# An antibody against a Spo0A domain-containing protein

The target is a Spo0A C-terminal domain-containing protein from a Clostridiaceae bacterium, and the sequence here may be just one domain of it. The site combines a helix near the N-terminus, the loop that follows it, a more central helix and loop, and the C-terminal tail.

The binder is an antibody Fv. All structures and effects described here come from computed predictions of how the chains fit together, not from measurements.

Target: METRNREGLILIYACEFGLSLYKGTKYIRLILKHYMENGDFESAAGCKRAVSAAAKEAGIDTGNLKRGVLYSLRKNWAYGSAAAWKHYTGWEGAELPDKDAAIRLLCENYPAFEEKYTNGARIPSPWG

Starting antibody: VH: QVQLVQSGAEVKKPGSSVKVSCKASGGTFYSPIISWVRQAPGQGLEWMGSIVLTNGIANYAQKFQGRVTITADESTSTAYMELSSLRSEDTAVYYCARLLGEILSHWGQGTLVTVSS VL: DIQMTQSPSSVSASVGDRVTITCRASQGIDEMLNWYQQKPGKAPKLLIYAVEFLHSGVPSRFSGSGSGTDFTLTISSLQPEDFATYYCQQGSSEITFGQGTKVEIK

Structure prediction before any mutation:
Amino acid sequence: METRNREGLILIYACEFGLSLYKGTKYIRLILKHYMENGDFESAAGCKRAVSAAAKEAGIDTGNLKRGVLYSLRKNWAYGSAAAWKHYTGWEGAELPDKDAAIRLLCENYPAFEEKYTNGARIPSPWG
Amino acid sequence: QVQLVQSGAEVKKPGSSVKVSCKASGGTFYSPIISWVRQAPGQGLEWMGSIVLTNGIANYAQKFQGRVTITADESTSTAYMELSSLRSEDTAVYYCARLLGEILSHWGQGTLVTVSS
Amino acid sequence: DIQMTQSPSSVSASVGDRVTITCRASQGIDEMLNWYQQKPGKAPKLLIYAVEFLHSGVPSRFSGSGSGTDFTLTISSLQPEDFATYYCQQGSSEITFGQGTKVEIK
């Protein structure tokens, strides 16, 4: 049950960055799932382990997984996702963060997104 | 909380145009895509198009291509929908809604446009 | 265009009844299927997104299921506030809605 609510929240979080509901969020959803399961939110190692675990589950190597995520993020940057990046991650660059930094920023800022909505008495939609 | 507040009801004559506004407020302007959806009396929902507020790129339903123009003013967080060459069958409630992925997550209150002689 | 066909077009039901609404897509839409509730004179509200996930504040008596082209919204025990019209919507291509299903009191 709680795992189900997290899946919905991860979906919404990814969509806040302009990603498509299912086609554009597949790999980042796997990364965030594993990031939250390993509990090591405050180190670069946590994100790296999450990428490795997501690649294993998806049956592809980590390079291909990362390229898929970054392609989707760059595509959506052109469609105006910069405001979401500033709001959720503090990123103010004119372009998407560098490859591993983009994935790391998404991982590192997801727990705060989830906590904001969980503290509202139940695991809620980000829509209030 | 995200709010979408639309301009008031309009009564229009056939052949004229109408422009409806939709102001986004309440702090979550982070996924800046607004869609327009209309509903004729007693009928279902019909998607008209969308716009990215930060760069003004609009996308239109094929049915409305050539008659609808969707624009944005990023400085006021406002989207506009203009429908030209109005006919009685354009009488409808016009909604704006926040598009999040493929989800219409938050809706404006609606704007009734009545087209009559 | 992907056509969305809802059935039934209306249902007359009593408080406490189980209500099932189906939505069929003219071609596969993966899981890009959302449900909305609309009461008379009000804007639609998001009810369920991505087939199965409840929007914030939506009671657990609502559930969604399905895959491919066939999708279902279920209300396990109808309440007075659930009398409304329900729409499915696909986002796999140009957004289209089902024609709506009106749930009314018997």

Numbering is sequential along each chain, not a standard antibody scheme. Binder residues are labelled heavy-chain or light-chain, and the rest belong to the target. Each mutant is made from, and compared with, the best design so far: the incumbent.

## The heavy-chain CDR-H1 edge

With heavy-chain Y30L and S105R, affinity is seemingly far lower than the starting design's, going by the prediction. Heavy-chain Tyr30 rests against Ala84, His87 and Tyr88 and hydrogen-bonds to His87, while heavy-chain Ser105 has no consistent contact. The mutant has no reliably placed complex, and either swap could be responsible.

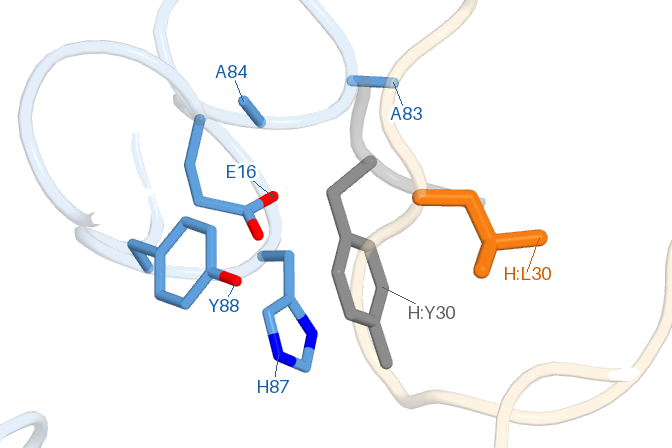
Heavy-chain Y30L is overlaid on the earlier pose near Ala84, His87 and Tyr88, with the old side chain gray, the new one orange and target residues blue. Dashes in these pictures mark polar contacts in a single prediction; the text follows the consensus of the predictions, so the two can differ.

## Light-chain CDR-L2 and its neighbors

What happens to predicted binding with light-chain F53P is that it drops sharply. Light-chain Phe53 lies across Arg4, Glu7, Gly8 and Leu11, where the glycine leaves room for a flat ring. With proline, the antibody has no settled position. Proline offers less surface and restricts the backbone, and both may matter.

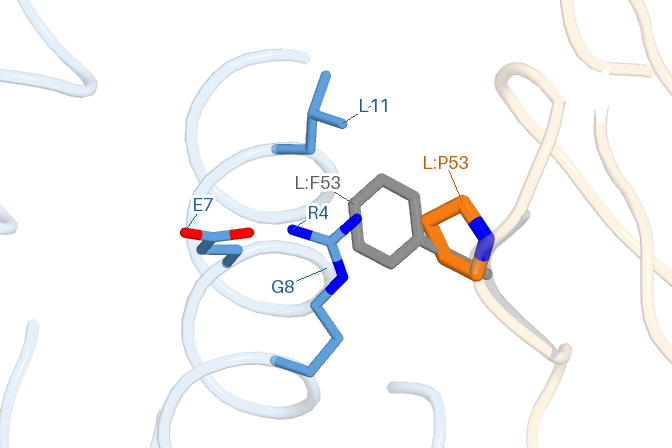
Light-chain F53P is overlaid on the earlier pose beside Arg4, Glu7, Gly8 and Leu11.

If you make light-chain E31I and E52D, modelled binding goes far down. Light-chain Glu31 only grazes Leu21, but light-chain Glu52 forms a salt bridge with Arg4. No dependable pose emerges for the mutant. Aspartate keeps the charge with less reach, though the lost charge at position 31 could equally be the cause.

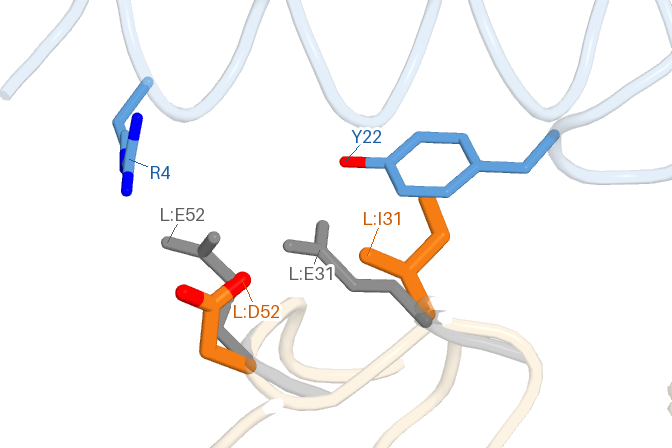
Light-chain E31I and E52D are overlaid on the earlier pose with Arg4 and Tyr22.

Within the light chain, the I29V and H55W swaps increase predicted affinity. Position 29 has no lasting contact before or after. Light-chain His55 hydrogen-bonds to Ser125 and touches Trp127, whereas the tryptophan lies against Ile12 and Ile123. Elsewhere, heavy-chain Pro32 picks up Gly80 and light-chain Asp30 picks up Tyr22. A large ring between two isoleucines plausibly buries more hydrophobic surface, although neither swap is tested alone. Both carry forward in the new incumbent.

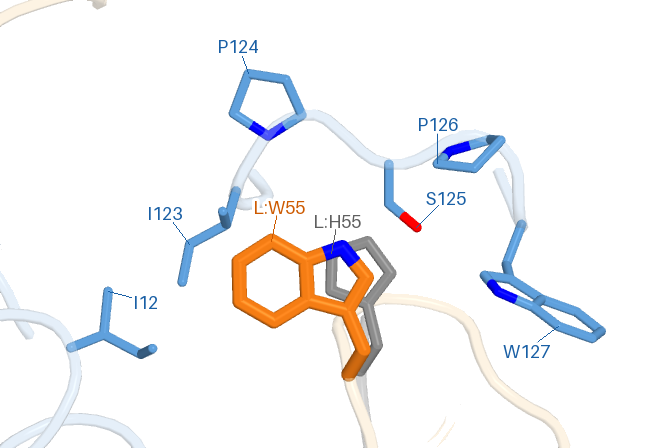
Light-chain H55W is shown with Ile12, Ile123, Ser125 and Trp127.

## The heavy-chain loops around Cys15

The heavy-chain G101A and I103V mutant appears to have far lower computed affinity than the incumbent. In CDR-H3, heavy-chain Gly101 skims Cys15 and Leu19, and heavy-chain Ile103 presses on Leu21. The mutant cannot be placed with confidence. An added methyl may crowd the first spot, or a missing one may loosen the second.

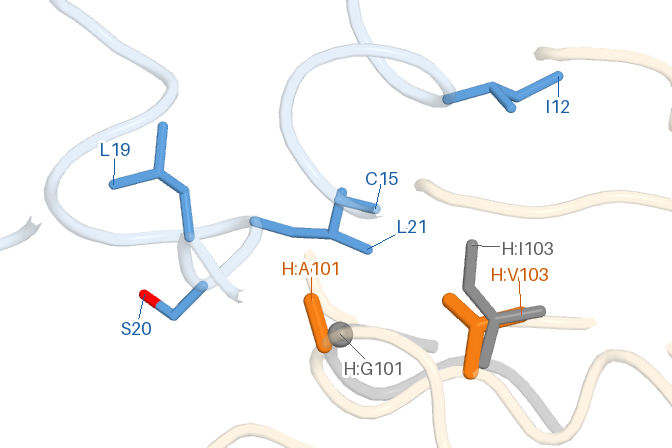
Heavy-chain G101A and I103V are shown with Cys15, Leu19 and Leu21.

With heavy-chain S31N, predicted binding stays about where it is. The serine brushes Cys15 and Glu16, and the asparagine hydrogen-bonds to the Cys15 backbone. Heavy-chain Tyr30 gains a backbone hydrogen bond with Ala84 but leaves Tyr88, and heavy-chain Pro32 leaves Gly80. These gains and losses may cancel, and the incumbent stays.

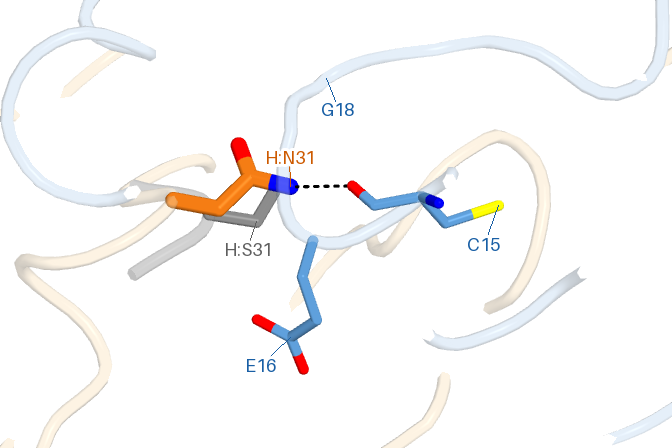
Heavy-chain S31N is shown beside Cys15 and Glu16.

Make heavy-chain I103Y, and binding is expected to fall steeply. The isoleucine's contact with Leu21 gives way to a complex with no clear arrangement. This is a lone swap, so the position itself matters: a bulky ring with a polar tip probably fits poorly where a compact aliphatic group sits.

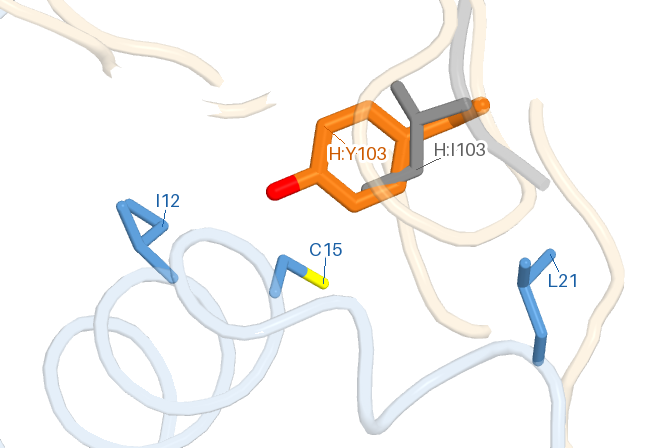
Heavy-chain I103Y is shown with Ile12, Cys15 and Leu21.

## The first target helix and its flanks

The light-chain Y49N swap greatly decreases predicted affinity. Though a framework residue, light-chain Tyr49 covers Gly8, Leu11 and Ile12 and hydrogen-bonds to the Gly8 backbone. With asparagine, the pose becomes uncertain. A short amide presumably can neither cover this hydrophobic patch nor reach the same backbone.

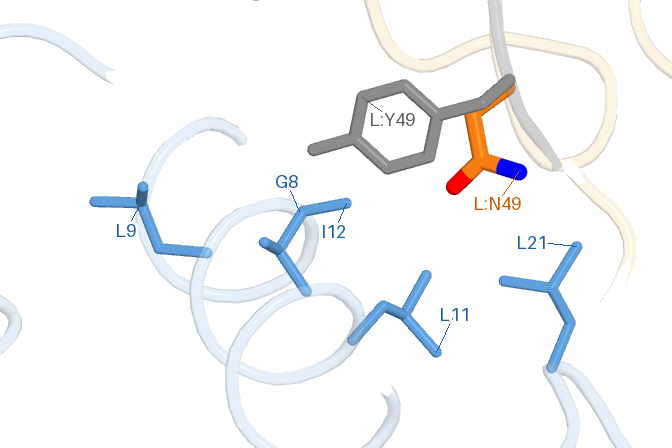
Light-chain Y49N is overlaid on the earlier pose near Gly8, Leu11 and Ile12.

For heavy-chain Y30V, modelled affinity looks much the same as the incumbent's. Valine gives up Tyr88 and the hydrogen bond to His87, but touches Ala83, Ala84 and His87, and its backbone bonds to Glu16. Heavy-chain Phe29 also gains contact with Glu16. The ring thus seems dispensable, so the earlier Y30L and S105R result may reflect the arginine or leucine's particular shape. The incumbent keeps its tyrosine.

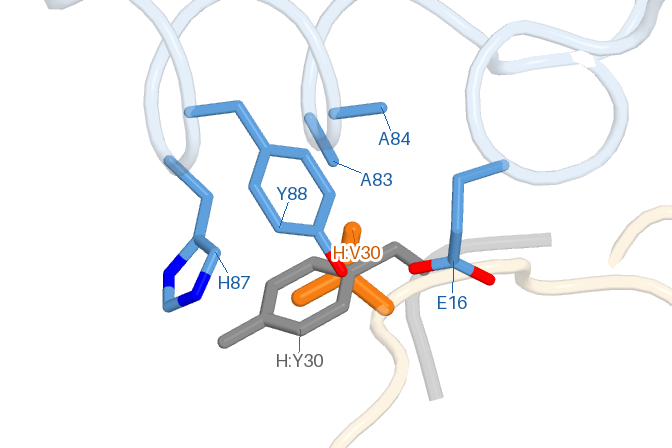
Heavy-chain Y30V is shown with Glu16, Ala83, Ala84, His87 and Tyr88.

What heavy-chain E102Q and light-chain F53L do to predicted binding is send it far down. Heavy-chain Glu102 rests on Ser20 and hydrogen-bonds to the Leu21 backbone, while glutamine hardly meets either. The leucine keeps Glu7 but loses Gly8 and Leu11. Heavy-chain Pro32 and Ile103 also lose their hold on Gly80 and Leu21, respectively. Two patches loosen together, so the cost cannot be divided between the swaps.

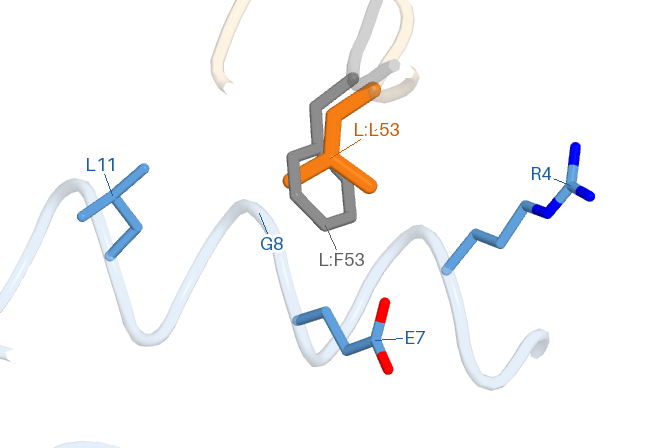
Light-chain F53L is shown with Arg4, Glu7, Gly8 and Leu11.

If you instead pair light-chain F53L with light-chain S56K, computed binding again plunges. Besides the phenylalanine's contacts with the helix, the incumbent has light-chain Ser56 nestled against Ile123 and hydrogen-bonded to its backbone, with a further bond from its own backbone to Ser125. The mutant finds no convincing pose. Suspicion falls on the shared F53L, but a long lysine could also disturb the tail.

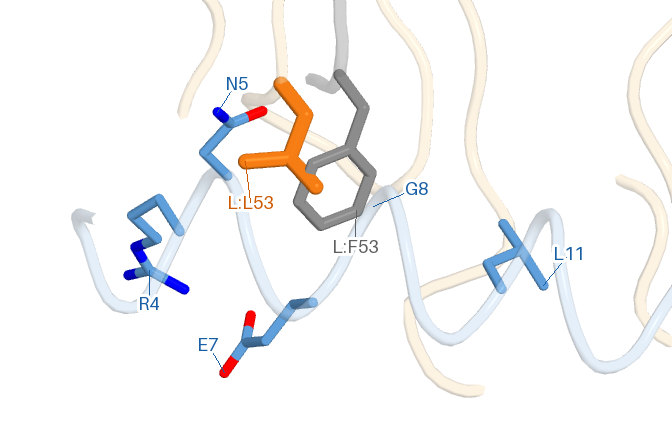
Light-chain F53L, from the mutant that also carries S56K, is shown with Glu7, Gly8 and Leu11.

## The Leu21 loop and surrounding contacts

In CDR-L1, the light-chain M32A swap increases predicted affinity. Methionine only grazes Leu21 and Tyr22, yet the smaller alanine sits snugly against both, suggesting that less bulk lets the surfaces close. Heavy-chain Thr28 gains Tyr117, heavy-chain Phe29 gains Ile12, and the heavy-chain Tyr30 backbone bonds to Glu16. Although light-chain Glu52 loses its salt bridge with Arg4, this mutant becomes the incumbent.

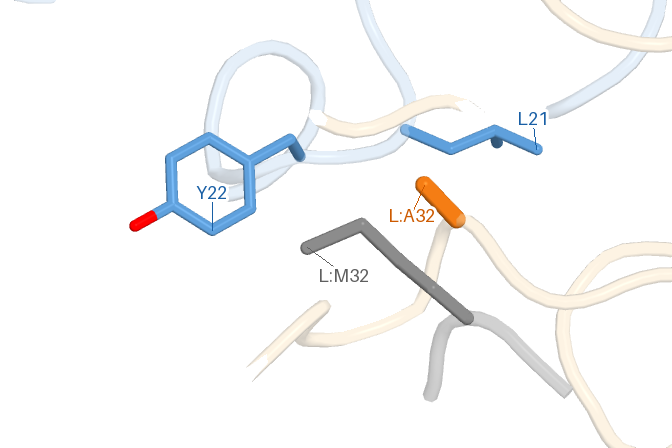
Light-chain M32A is shown against Leu21 and Tyr22.

With heavy-chain G101D and light-chain S92L, affinity appears far lower in the prediction. The glycine lies just at Cys15 and Leu19, and the serine rests on Tyr22. The mutant's placement is unresolved. Both mutants that replace heavy-chain Gly101 fare badly, hinting at little room there, but each includes a second swap.

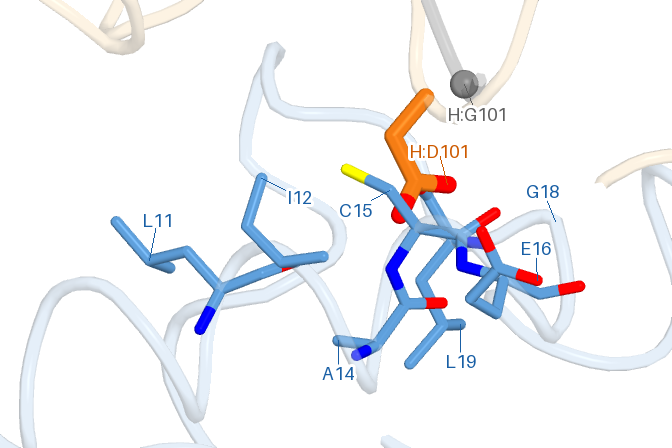
Heavy-chain G101D is overlaid on the earlier pose near Cys15, Glu16 and Leu19.

What happens with heavy-chain F29V and light-chain Y49T is that expected binding falls a long way. The phenylalanine leans on Ile12 and Glu16, which valine scarcely reaches. Threonine loses the tyrosine's hydrogen bond and its contacts with Gly8 and Ile12, merely brushing Leu11 and Leu21. Heavy-chain Pro32 also leaves Gly80, and light-chain Ala50 leaves Leu21. Removing two rings from around Ile12 probably leaves the helix poorly covered.

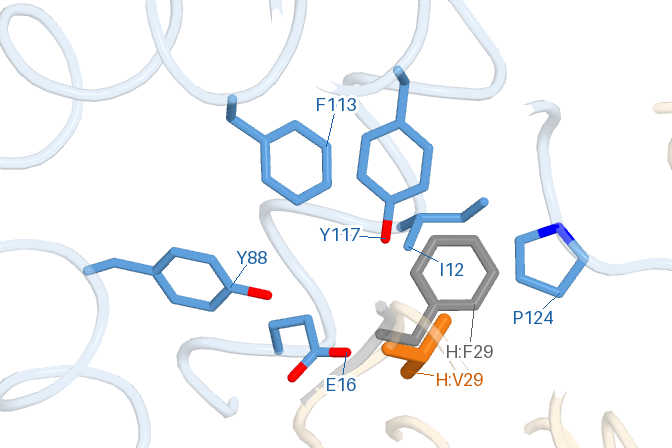
Heavy-chain F29V is shown with Ile12, Glu16 and Tyr117.

## Around Tyr79 and Tyr22

If you make heavy-chain I33M and light-chain S92G, predicted binding goes up. The isoleucine hardly reaches Tyr79, while the longer, more flexible methionine settles against it. Glycine gives up most of the serine's contact with Tyr22. The new Tyr79 contact is the more visible explanation, but the glycine could contribute too. Both swaps enter the incumbent.

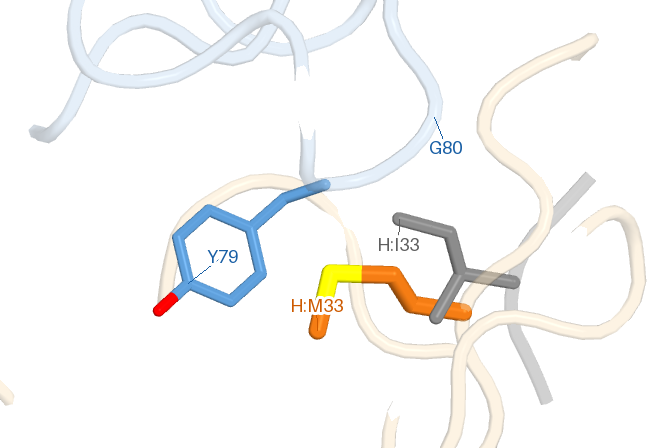
Heavy-chain I33M is shown with Tyr79 and Gly80.

The heavy-chain I103L and light-chain G92R swaps together decrease modelled affinity. Leucine only skims Ile12 and Leu21, losing the isoleucine's firm contact with Leu21. Arginine reaches Tyr22 better than glycine does, but brings positive charge near Lys23. Light-chain Asp30 loses its contact and hydrogen bond with Lys23, and heavy-chain Glu102 trades its Ser20 hydrogen bond for contacts with Leu21 and Tyr22. Poorer fit, repulsion or both may be at work, and the incumbent stands.

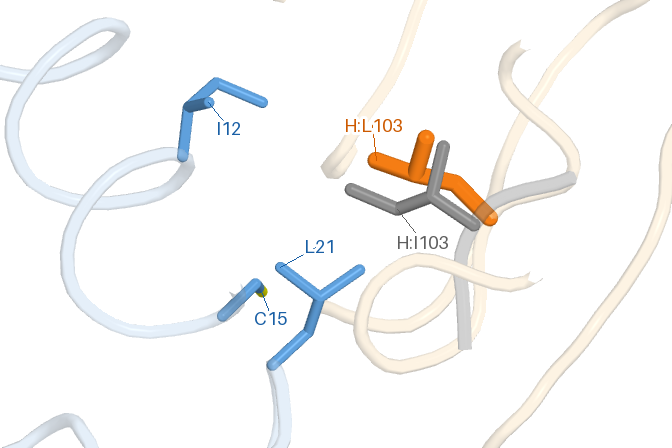
Heavy-chain I103L is shown with Ile12, Cys15 and Leu21.

## What this target wants

The best design carries light-chain I29V, M32A, H55W and S92G with heavy-chain I33M, and is predicted to bind far better than the start.

Final antibody: VH: QVQLVQSGAEVKKPGSSVKVSCKASGGTFYSPMISWVRQAPGQGLEWMGSIVLTNGIANYAQKFQGRVTITADESTSTAYMELSSLRSEDTAVYYCARLLGEILSHWGQGTLVTVSS VL: DIQMTQSPSSVSASVGDRVTITCRASQGVDEALNWYQQKPGKAPKLLIYAVEFLWSGVPSRFSGSGSGTDFTLTISSLQPEDFATYYCQQGGSEITFGQGTKVEIK

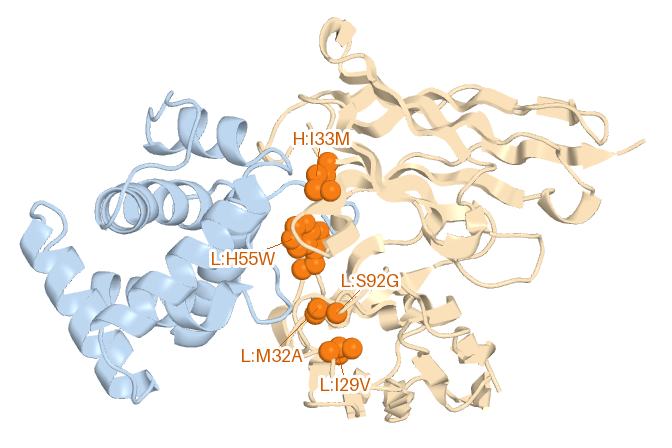
The whole final complex shows the target in pale blue and the binder in pale orange, with side chains that differ from the start as orange spheres.

The predictions favor aromatic cover for the first helix. Light-chain Tyr49 and Phe53 lie over Gly8, while light-chain Trp55 and heavy-chain Phe29 each span Ile12 and Ile123. Lone swaps support the first two most directly. Heavy-chain Leu100 adds aliphatic contact with Ile12 and Cys15.

At Leu21 and Tyr22, they favor compact groups: alanine at light-chain 32 and isoleucine at heavy-chain 103. On the weaker evidence of paired swaps, they also favor glycine at heavy-chain 101 and light-chain 92, and methionine at heavy-chain 33 to reach Tyr79.

Polar contacts ring this core in the final model. Heavy-chain Glu102 bonds to Ser20 and the Leu21 backbone, and light-chain Asp30 to the Lys23 backbone. Light-chain Glu31 and Glu52 pair with Arg29 and, once again, Arg4. Light-chain Ser56 holds the tail, whose Trp127 rests on the light-chain framework. Heavy-chain 30 tolerates valine, and heavy-chain 31 tolerates asparagine.

The predictions argue against shrinking the rings over the helix or putting tyrosine at heavy-chain 103 and, less firmly, against adding a side chain at heavy-chain 101 or positive charge beside Lys23.